# A minibinder against a Desulfosporosinus C_GCAxxG_C_C protein

Our target is a C_GCAxxG_C_C family protein from Desulfosporosinus, possibly a single domain of it. The site is a largely helical surface where two phenylalanines and an isoleucine lie among charged side chains.

Target sequence: MKEINVPTIGVQGLSGPDIAREAMQRGLNCCESVLTAANEVWNLKLSSDLFFAAKLFKEGMGNGCTCGALVGIVLASGVIRERYGLPEDEDLAKRLHSSFKQEYKSSCCAVLRKKQSFFDRISKKGCIRVTEGATAILVKEWENLQPLNEKTT

Starting binder: SNARKLELLELFRRFLIEAGLAKNFDLKLLDEMIEKFRNGEPDEEDYREIEQFPKDLKKYMEENREKFARHPKIAKRQREIIREIENQ

Predicted complex (target, then binder):
């Protein structure tokens, strides 16, 4: 049996992508929302300082690039690797970036927004979809890890 | 028509405020588009950008019908918006 293949664990049984979507619906940005999902899926107990820093990745840092969802999966993966004591993986950030770019064809919010309807932009539906997809990439990368124990942060 | 699209944009803006959803939407972007259509200077890109708006808005209203049903005044406004879309 593979509890480690449960791709989604969180409060009340929500998937990682669903947790990220709900965080976006509460007003968090893409980066904050990915971190929220990672925090719940793997019980990382992320520092508040990380969430303070994540606030600045809103809307491609106000500049249209780089997408905060991509930043979020890289940040979460860095924490995961250290907390689980995993060996160095020099290609980790490159692999995550490549997976995101393969899925969305760009790492820039401005390019992604060109494919979104006006309603998707004002409702943040387009950003939410991208954030859900980024979170799915994160979950797939780390799907074999069991959530950390309550005593771990 | 431009007048019908402006009316829908304004109806939706009012809905967002009345429903307490203004924080969850980018009202700045919405207001920028409203202003362009109200003052008569939309360009070809503006028309292209809002071409799908009535369809997308209708879908949003229908997907959230049960959520809004718990608030009679908001449900009434929701029905007004759907009716306006169907009359276009």
């Amino acid at each position: 049996m593979k509890e480690i293949n449960v791709p989604t664990i969180g409060v009340q049984g929500l998937s990682g992508p669903d947790i990220a979507r709900e965080a976006m619906q509460r007003g968090l940005n893409c980066c904050e929302s990915v971190l929220t999902a990672a925090n719940e899926v793997w019980n990382l107990k992320l520092s508040s300082d990380l969430f303070f820093a994540a606030k600045l990745f809103k809307e491609g840092m106000g500049n249209g690039c780089t997408c905060g969802a991509l930043v979020g999966i890289v940040l979460a993966s860095g924490v995961i690797r250290e907390r689980y004591g995993l060996p160095e993986d020099e290609d980790l950030a490159k692999r995550l970036h490549s997976s995101f770019k393969q899925e969305y064809k760009s790492s820039c919010c401005a390019v992604l927004r060109k494919k979104q309807s006006f309603f998707d932009r004002i409702s943040k539906k387009g950003c939410i979809r991208v954030t859900e997809g980024a979170t799915a990439i994160l979950v797939k990368e780390w799907e074999n890890l069991q959530p950390l124990n309550e005593k771990t942060t | 028509s431009n007048a019908r699209k402006l009316e829908l944009l304004e109806l939706f803006r009012r809905f967002l405020i009345e429903a307490g959803l203004a924080k969850n939407f980018d009202l700045k972007l919405l207001d920028e588009m409203i202003e362009k259509f109200r003052n008569g200077e939309p360009d070809e890109e503006d028309y292209r950008e809002i071409e799908q708006f009535p369809k997308d808005l209708k879908k949003y209203m229908e997907e959230n019908r049960e959520k809004f049903a718990r608030h009679p005044k908001i449900a009434k406004r929701q029905r007004e918006i759907i009716r306006e879309i169907e009359n276009q």

The structures we discuss are computed, and so is every effect on binding; nothing is measured. Substitutions are always in the binder. Since it has 88 residues, any higher number belongs to the target. We compare each trial with the working design, the best so far.

## The second helix and its neighbours

Trial 1 changes Asn24 to Phe, Met33 to Glu and Asp56 to Glu, and predicted binding is about the same. Position 24 trades a hydrogen bond to the backbone of target Gln25 for packing against that residue and target Arg26. Binder Glu33 still touches Phe118, while Glu56 loses a hydrogen bond to Ser117 and approaches the like-charged Asp120. Gains and losses may cancel. We keep the starting design.

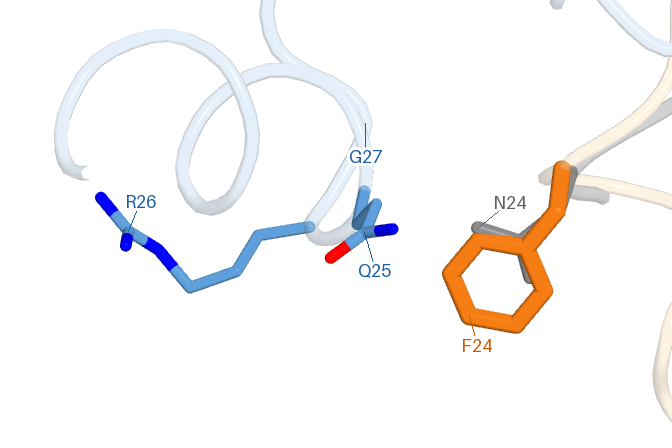
Asn24 to Phe beside target Gln25, Arg26 and Gly27, with the old side chain gray, the new one orange and target residues blue. These views use one predicted model apiece and draw its polar contacts as dashes; the text goes by what most predictions agree on, which may be fewer bonds.

Trial 2, with Lys23 to Asp, Phe25 to Leu and Glu49 to Leu, is predicted to bind more weakly. The binder's loop residue 23 loses its faint touch on Lys124, and its Leu25 meets Ile122 and Ser123 with a smaller side chain. On the third helix, Leu49 lies against Arg121 but cannot form glutamate's salt bridge, a plausible cost.

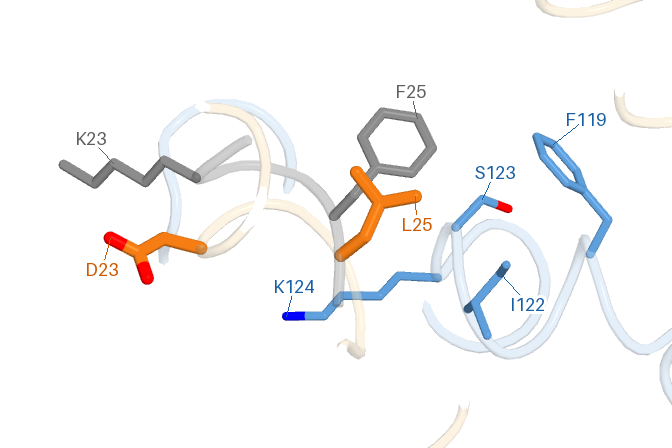
Phe25 to Leu and Lys23 to Asp, with target Phe119, Ile122, Ser123 and Lys124.

In trial 3 we have Asp26 to Ala, Leu30 to Lys and Leu57 to Asn. Predicted binding is far weaker, and the model finds no reliable arrangement. The original leucines lie against Phe118 and Ile122, and at the edge of Phe119, respectively. Polar replacements probably suit that oily patch poorly.

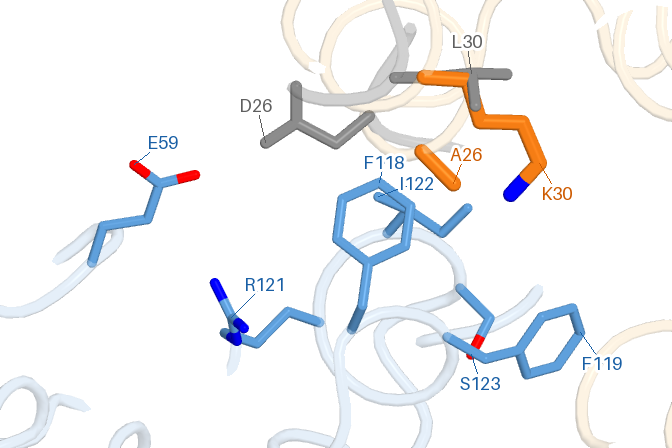
Asp26 to Ala and Leu30 to Lys, overlaid on the earlier pose, with target Glu59, Phe118, Phe119 and Ile122.

Trial 4 brings Asp26 to Gln, Leu29 to Glu and Leu30 to Met, which together are expected to enhance affinity. Neutral glutamine removes a negative charge near target Glu59 and keeps the backbone hydrogen bond to Ile122. Binder Glu29 still leans on Ile122 but adds salt bridges to Arg113 and Arg121. Met30 keeps the Ile122 contact, though not the one with Phe118. Better charge matching is a likely explanation, and this becomes our working design.

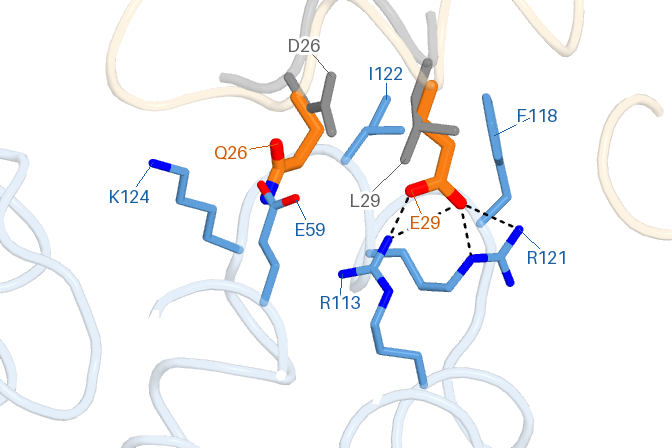
Asp26 to Gln and Leu29 to Glu, with target Glu59, Arg113, Arg121 and Ile122.

Trial 5 makes Glu29 to Trp, Met33 to Phe and Asp56 to Trp. It underperforms badly in silico, with no dependable pose. The arginine salt bridges are no longer possible, and the large rings may crowd Phe118 and Phe119.

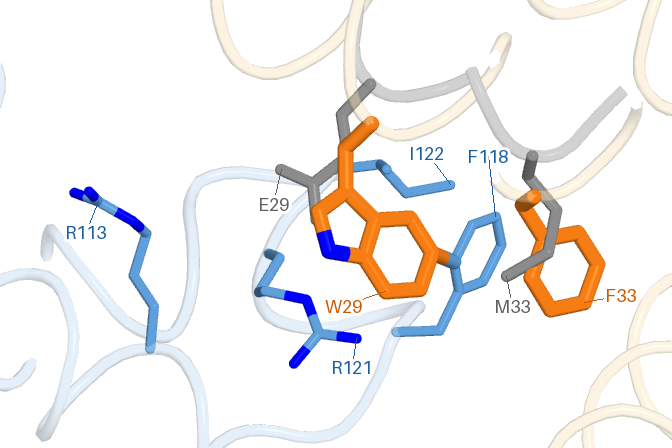
Glu29 to Trp and Met33 to Phe, with target Arg113, Phe118, Arg121 and Ile122.

## Around the target's phenylalanines

Trial 6 combines Leu9 to Val, Phe12 to Gly, Met30 to Leu and Glu49 to Asp, and is predicted to be harmful. The shortened residues 9 and 12, on the binder's first helix, let go of Phe118 and Phe119. Its Leu30 regains Phe118 and Asp49 keeps the bridge to Arg121, although Glu29 loses its own. Lost hydrophobic cover seems the likeliest cause.

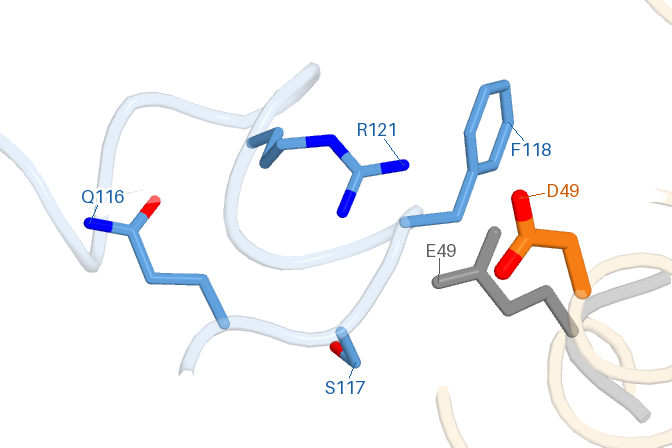
Glu49 to Asp, with target Gln116, Ser117, Phe118 and Arg121.

With Leu9 to His, Met30 to Tyr and Glu49 to Asp, trial 7 has weaker predicted binding. The more polar histidine leaves Phe118. Tyrosine reaches that ring as well as Ile122, and aspartate preserves glutamate's contacts, so suspicion falls on binder position 9, without proof.

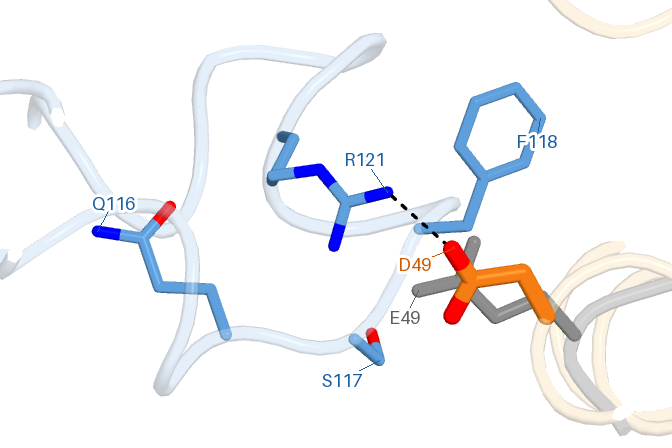
Glu49 to Asp near target Ser117, Phe118 and Arg121.

Trial 8 takes Phe12 to Gln, Asn24 to Phe and Glu49 to Pro, and is expected to reduce affinity. The binder shifts. Glutamine leaves Phe119, and the new phenylalanine only grazes the target, giving up the hydrogen bond to target Gln25. Proline loses both Phe118 and Arg121, and may also strain the helix.

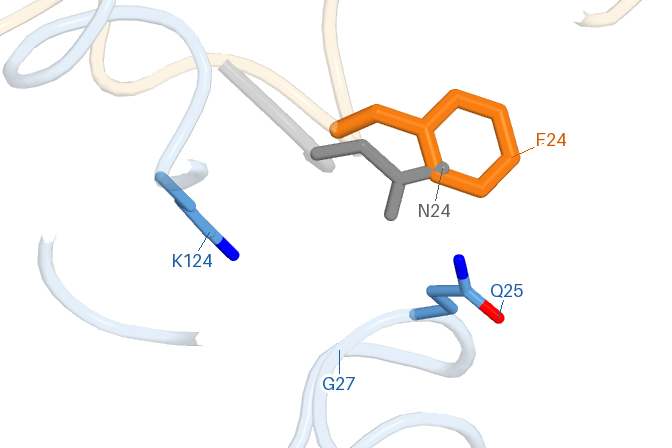
Asn24 to Phe, with target Gln25, Gly27 and Lys124.

## Target Glu59 and the Ile122 surface

Trial 9 introduces Lys23 to Ser, Phe25 to Arg, Leu57 to Met and Lys73 to Glu. It is predicted to bind more tightly. Binder Ser23 swaps a backbone hydrogen bond with Lys124 for a hydrogen bond to target Glu59. Binder Arg25 leaves Ile122 and Ser123 to form a salt bridge with that same glutamate, despite nearby Arg113. The pose shifts, and binder Phe12 moves from Phe119 onto the vacated surface. Met57 only brushes Phe119, and Glu73 makes no lasting contact. The new polar pairing may explain the gain, and we carry all four forward.

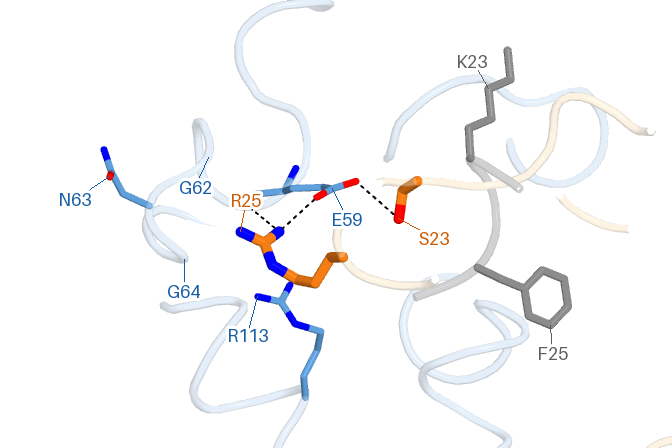
Phe25 to Arg and Lys23 to Ser, with the old binder overlaid on the new pose, near target Glu59, Asn63 and Arg113.

For trial 10, Phe12 to Trp, Met30 to Glu and Glu63 to Met, predicted binding is weaker. Tryptophan keeps its packing and adds a hydrogen bond to the Ile122 backbone. But binder Glu30 puts a charge against that hydrophobic residue, and Met63 gives up a salt bridge to Lys125. Either could outweigh the added bond.

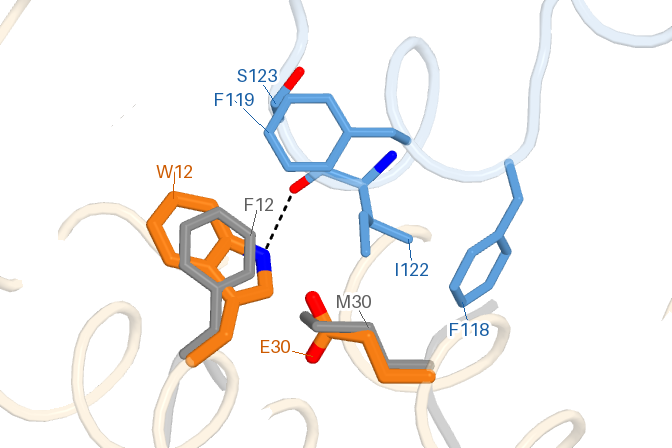
Phe12 to Trp and Met30 to Glu, with target Phe118, Phe119, Ile122 and Ser123.

Trial 11, Leu16 to Asn, Glu49 to Asp and Lys67 to Glu, is predicted to be harmless but no improvement, so the working design stays. Binder position 16 hardly reaches Ile122 either way, and position 67 loses only a glancing contact with target Gln25. Aspartate stays on Phe118, without glutamate's backbone hydrogen bond or its Ser117 contact.

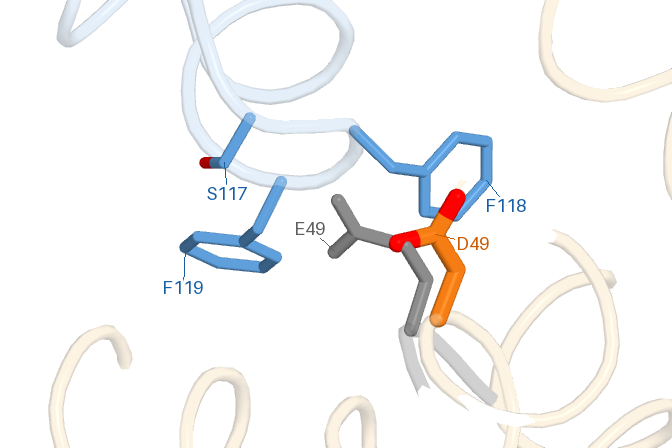
Glu49 to Asp, with target Ser117, Phe118 and Phe119.

Trial 12 carries Phe12 to Asp, Glu29 to Arg, Phe53 to Trp and Lys67 to Ala. Expected affinity falls sharply, and no convincing complex emerges. Aspartate replaces a ring that covered Ile122, arginine would put like charges together at Arg121, and tryptophan may be too bulky against Phe119. We cannot separate these causes.

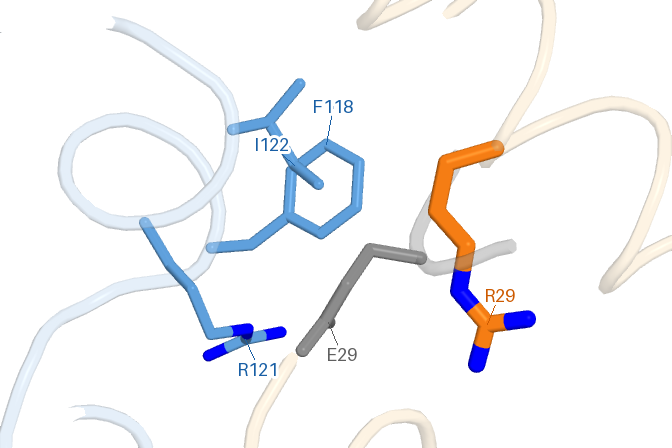
Glu29 to Arg, with target Phe118, Arg121 and Ile122.

## The charged rim

Trial 13 makes Ser23 to Gln, Arg25 to Phe, Gln26 to Asp and Met57 to Leu, and underperforms in silico. The pose shifts, returning binder Phe25 to Ile122 and Leu57 to Phe119. The hydrogen bond and salt bridge to target Glu59 disappear, and binder Asp26 brings a like charge near it, though also bridging to Arg113. This supports the idea that pairing with that glutamate matters.

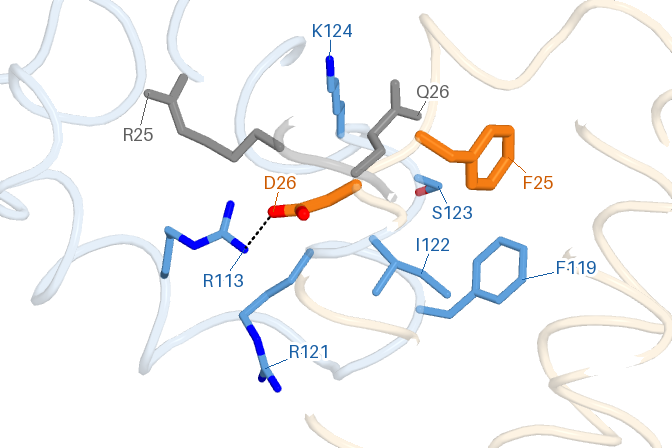
Gln26 to Asp and Arg25 to Phe, with the old binder overlaid on the new pose, near target Arg113, Ile122 and Ser123.

Trial 14 combines Ala19 to Glu, Glu49 to Asp and Arg83 to Glu, and predicted binding is stronger. Binder positions 19 and 83 make no lasting target contact before or after. Asp49 again keeps only Phe118, while Phe12 adds Phe119. The contacts do not clearly explain the gain; a more negative binder may suit this basic patch. All three enter the working design.

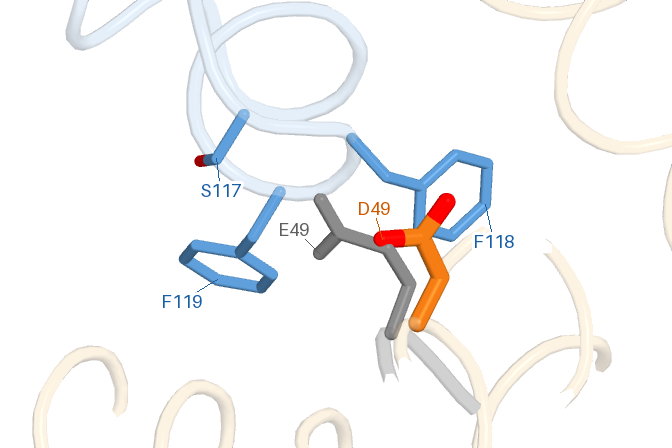
Glu49 to Asp beside target Ser117, Phe118 and Phe119.

Trial 15, with Phe12 to Thr, Gln26 to Trp and Glu29 to Ile, is predicted to bind far more weakly and yields no trustworthy pose. All three original residues press on Ile122. Threonine offers less cover, tryptophan may not fit, and isoleucine cannot pair with Arg121.

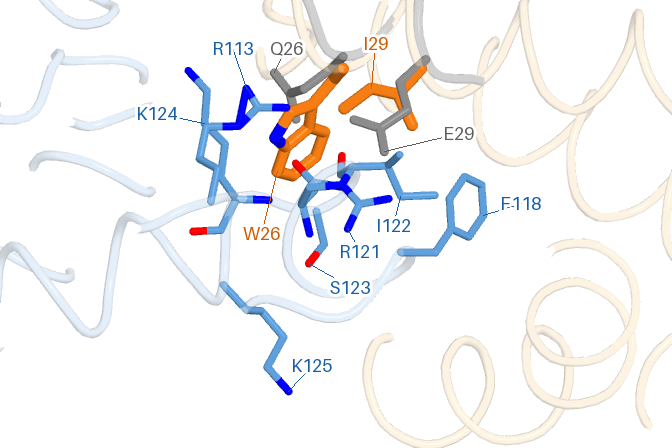
Gln26 to Trp and Glu29 to Ile, overlaid on the earlier pose, with target Phe118, Arg121, Ile122 and Lys124.

## The whole interface

The best design comes from trial 14 and includes the substitutions of trials 4 and 9. It has a confidently modelled interface and far outperforms the starting binder in silico.

Final binder: SNARKLELLELFRRFLIEEGLASNRQLKEMDEMIEKFRNGEPDEEDYRDIEQFPKDMKKYMEENREKFARHPEIAKRQREIIEEIENQ

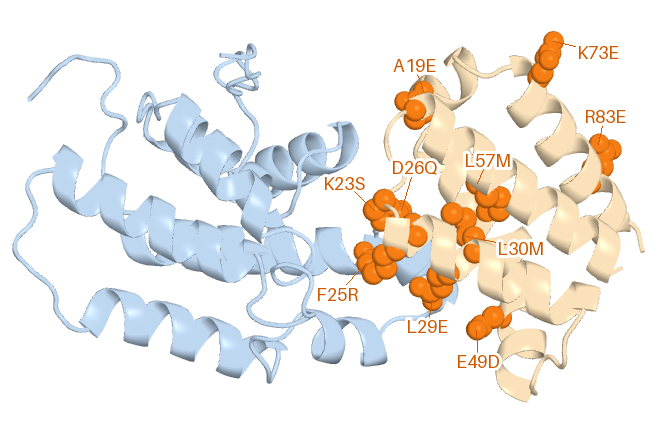
The final complex, target pale blue and binder pale orange, with side chains that differ from the start as orange spheres.

So what does this target want? Our substitutions come in groups, so advice on any one position is an inference. The predictions favor hydrophobic cover over Phe118, Phe119 and Ile122, supplied by binder Leu9, Phe12, Met30, Met33, Phe53 and Tyr60.

Around that centre, they favor matched polar groups: binder Arg25 for target Glu59, neutral Gln26 at the Ile122 backbone, Glu29 for Arg121, and Glu63 for Lys125. Binder position 49 accommodates either acidic residue.

They disfavor small or polar residues at binder positions 9 and 12, charge at 30, an acid at 26, and losing the acid at 29. Extra bulk also calls for caution: each variant with tryptophan at 26, 29, 53 or 56 loses a reliable predicted pose.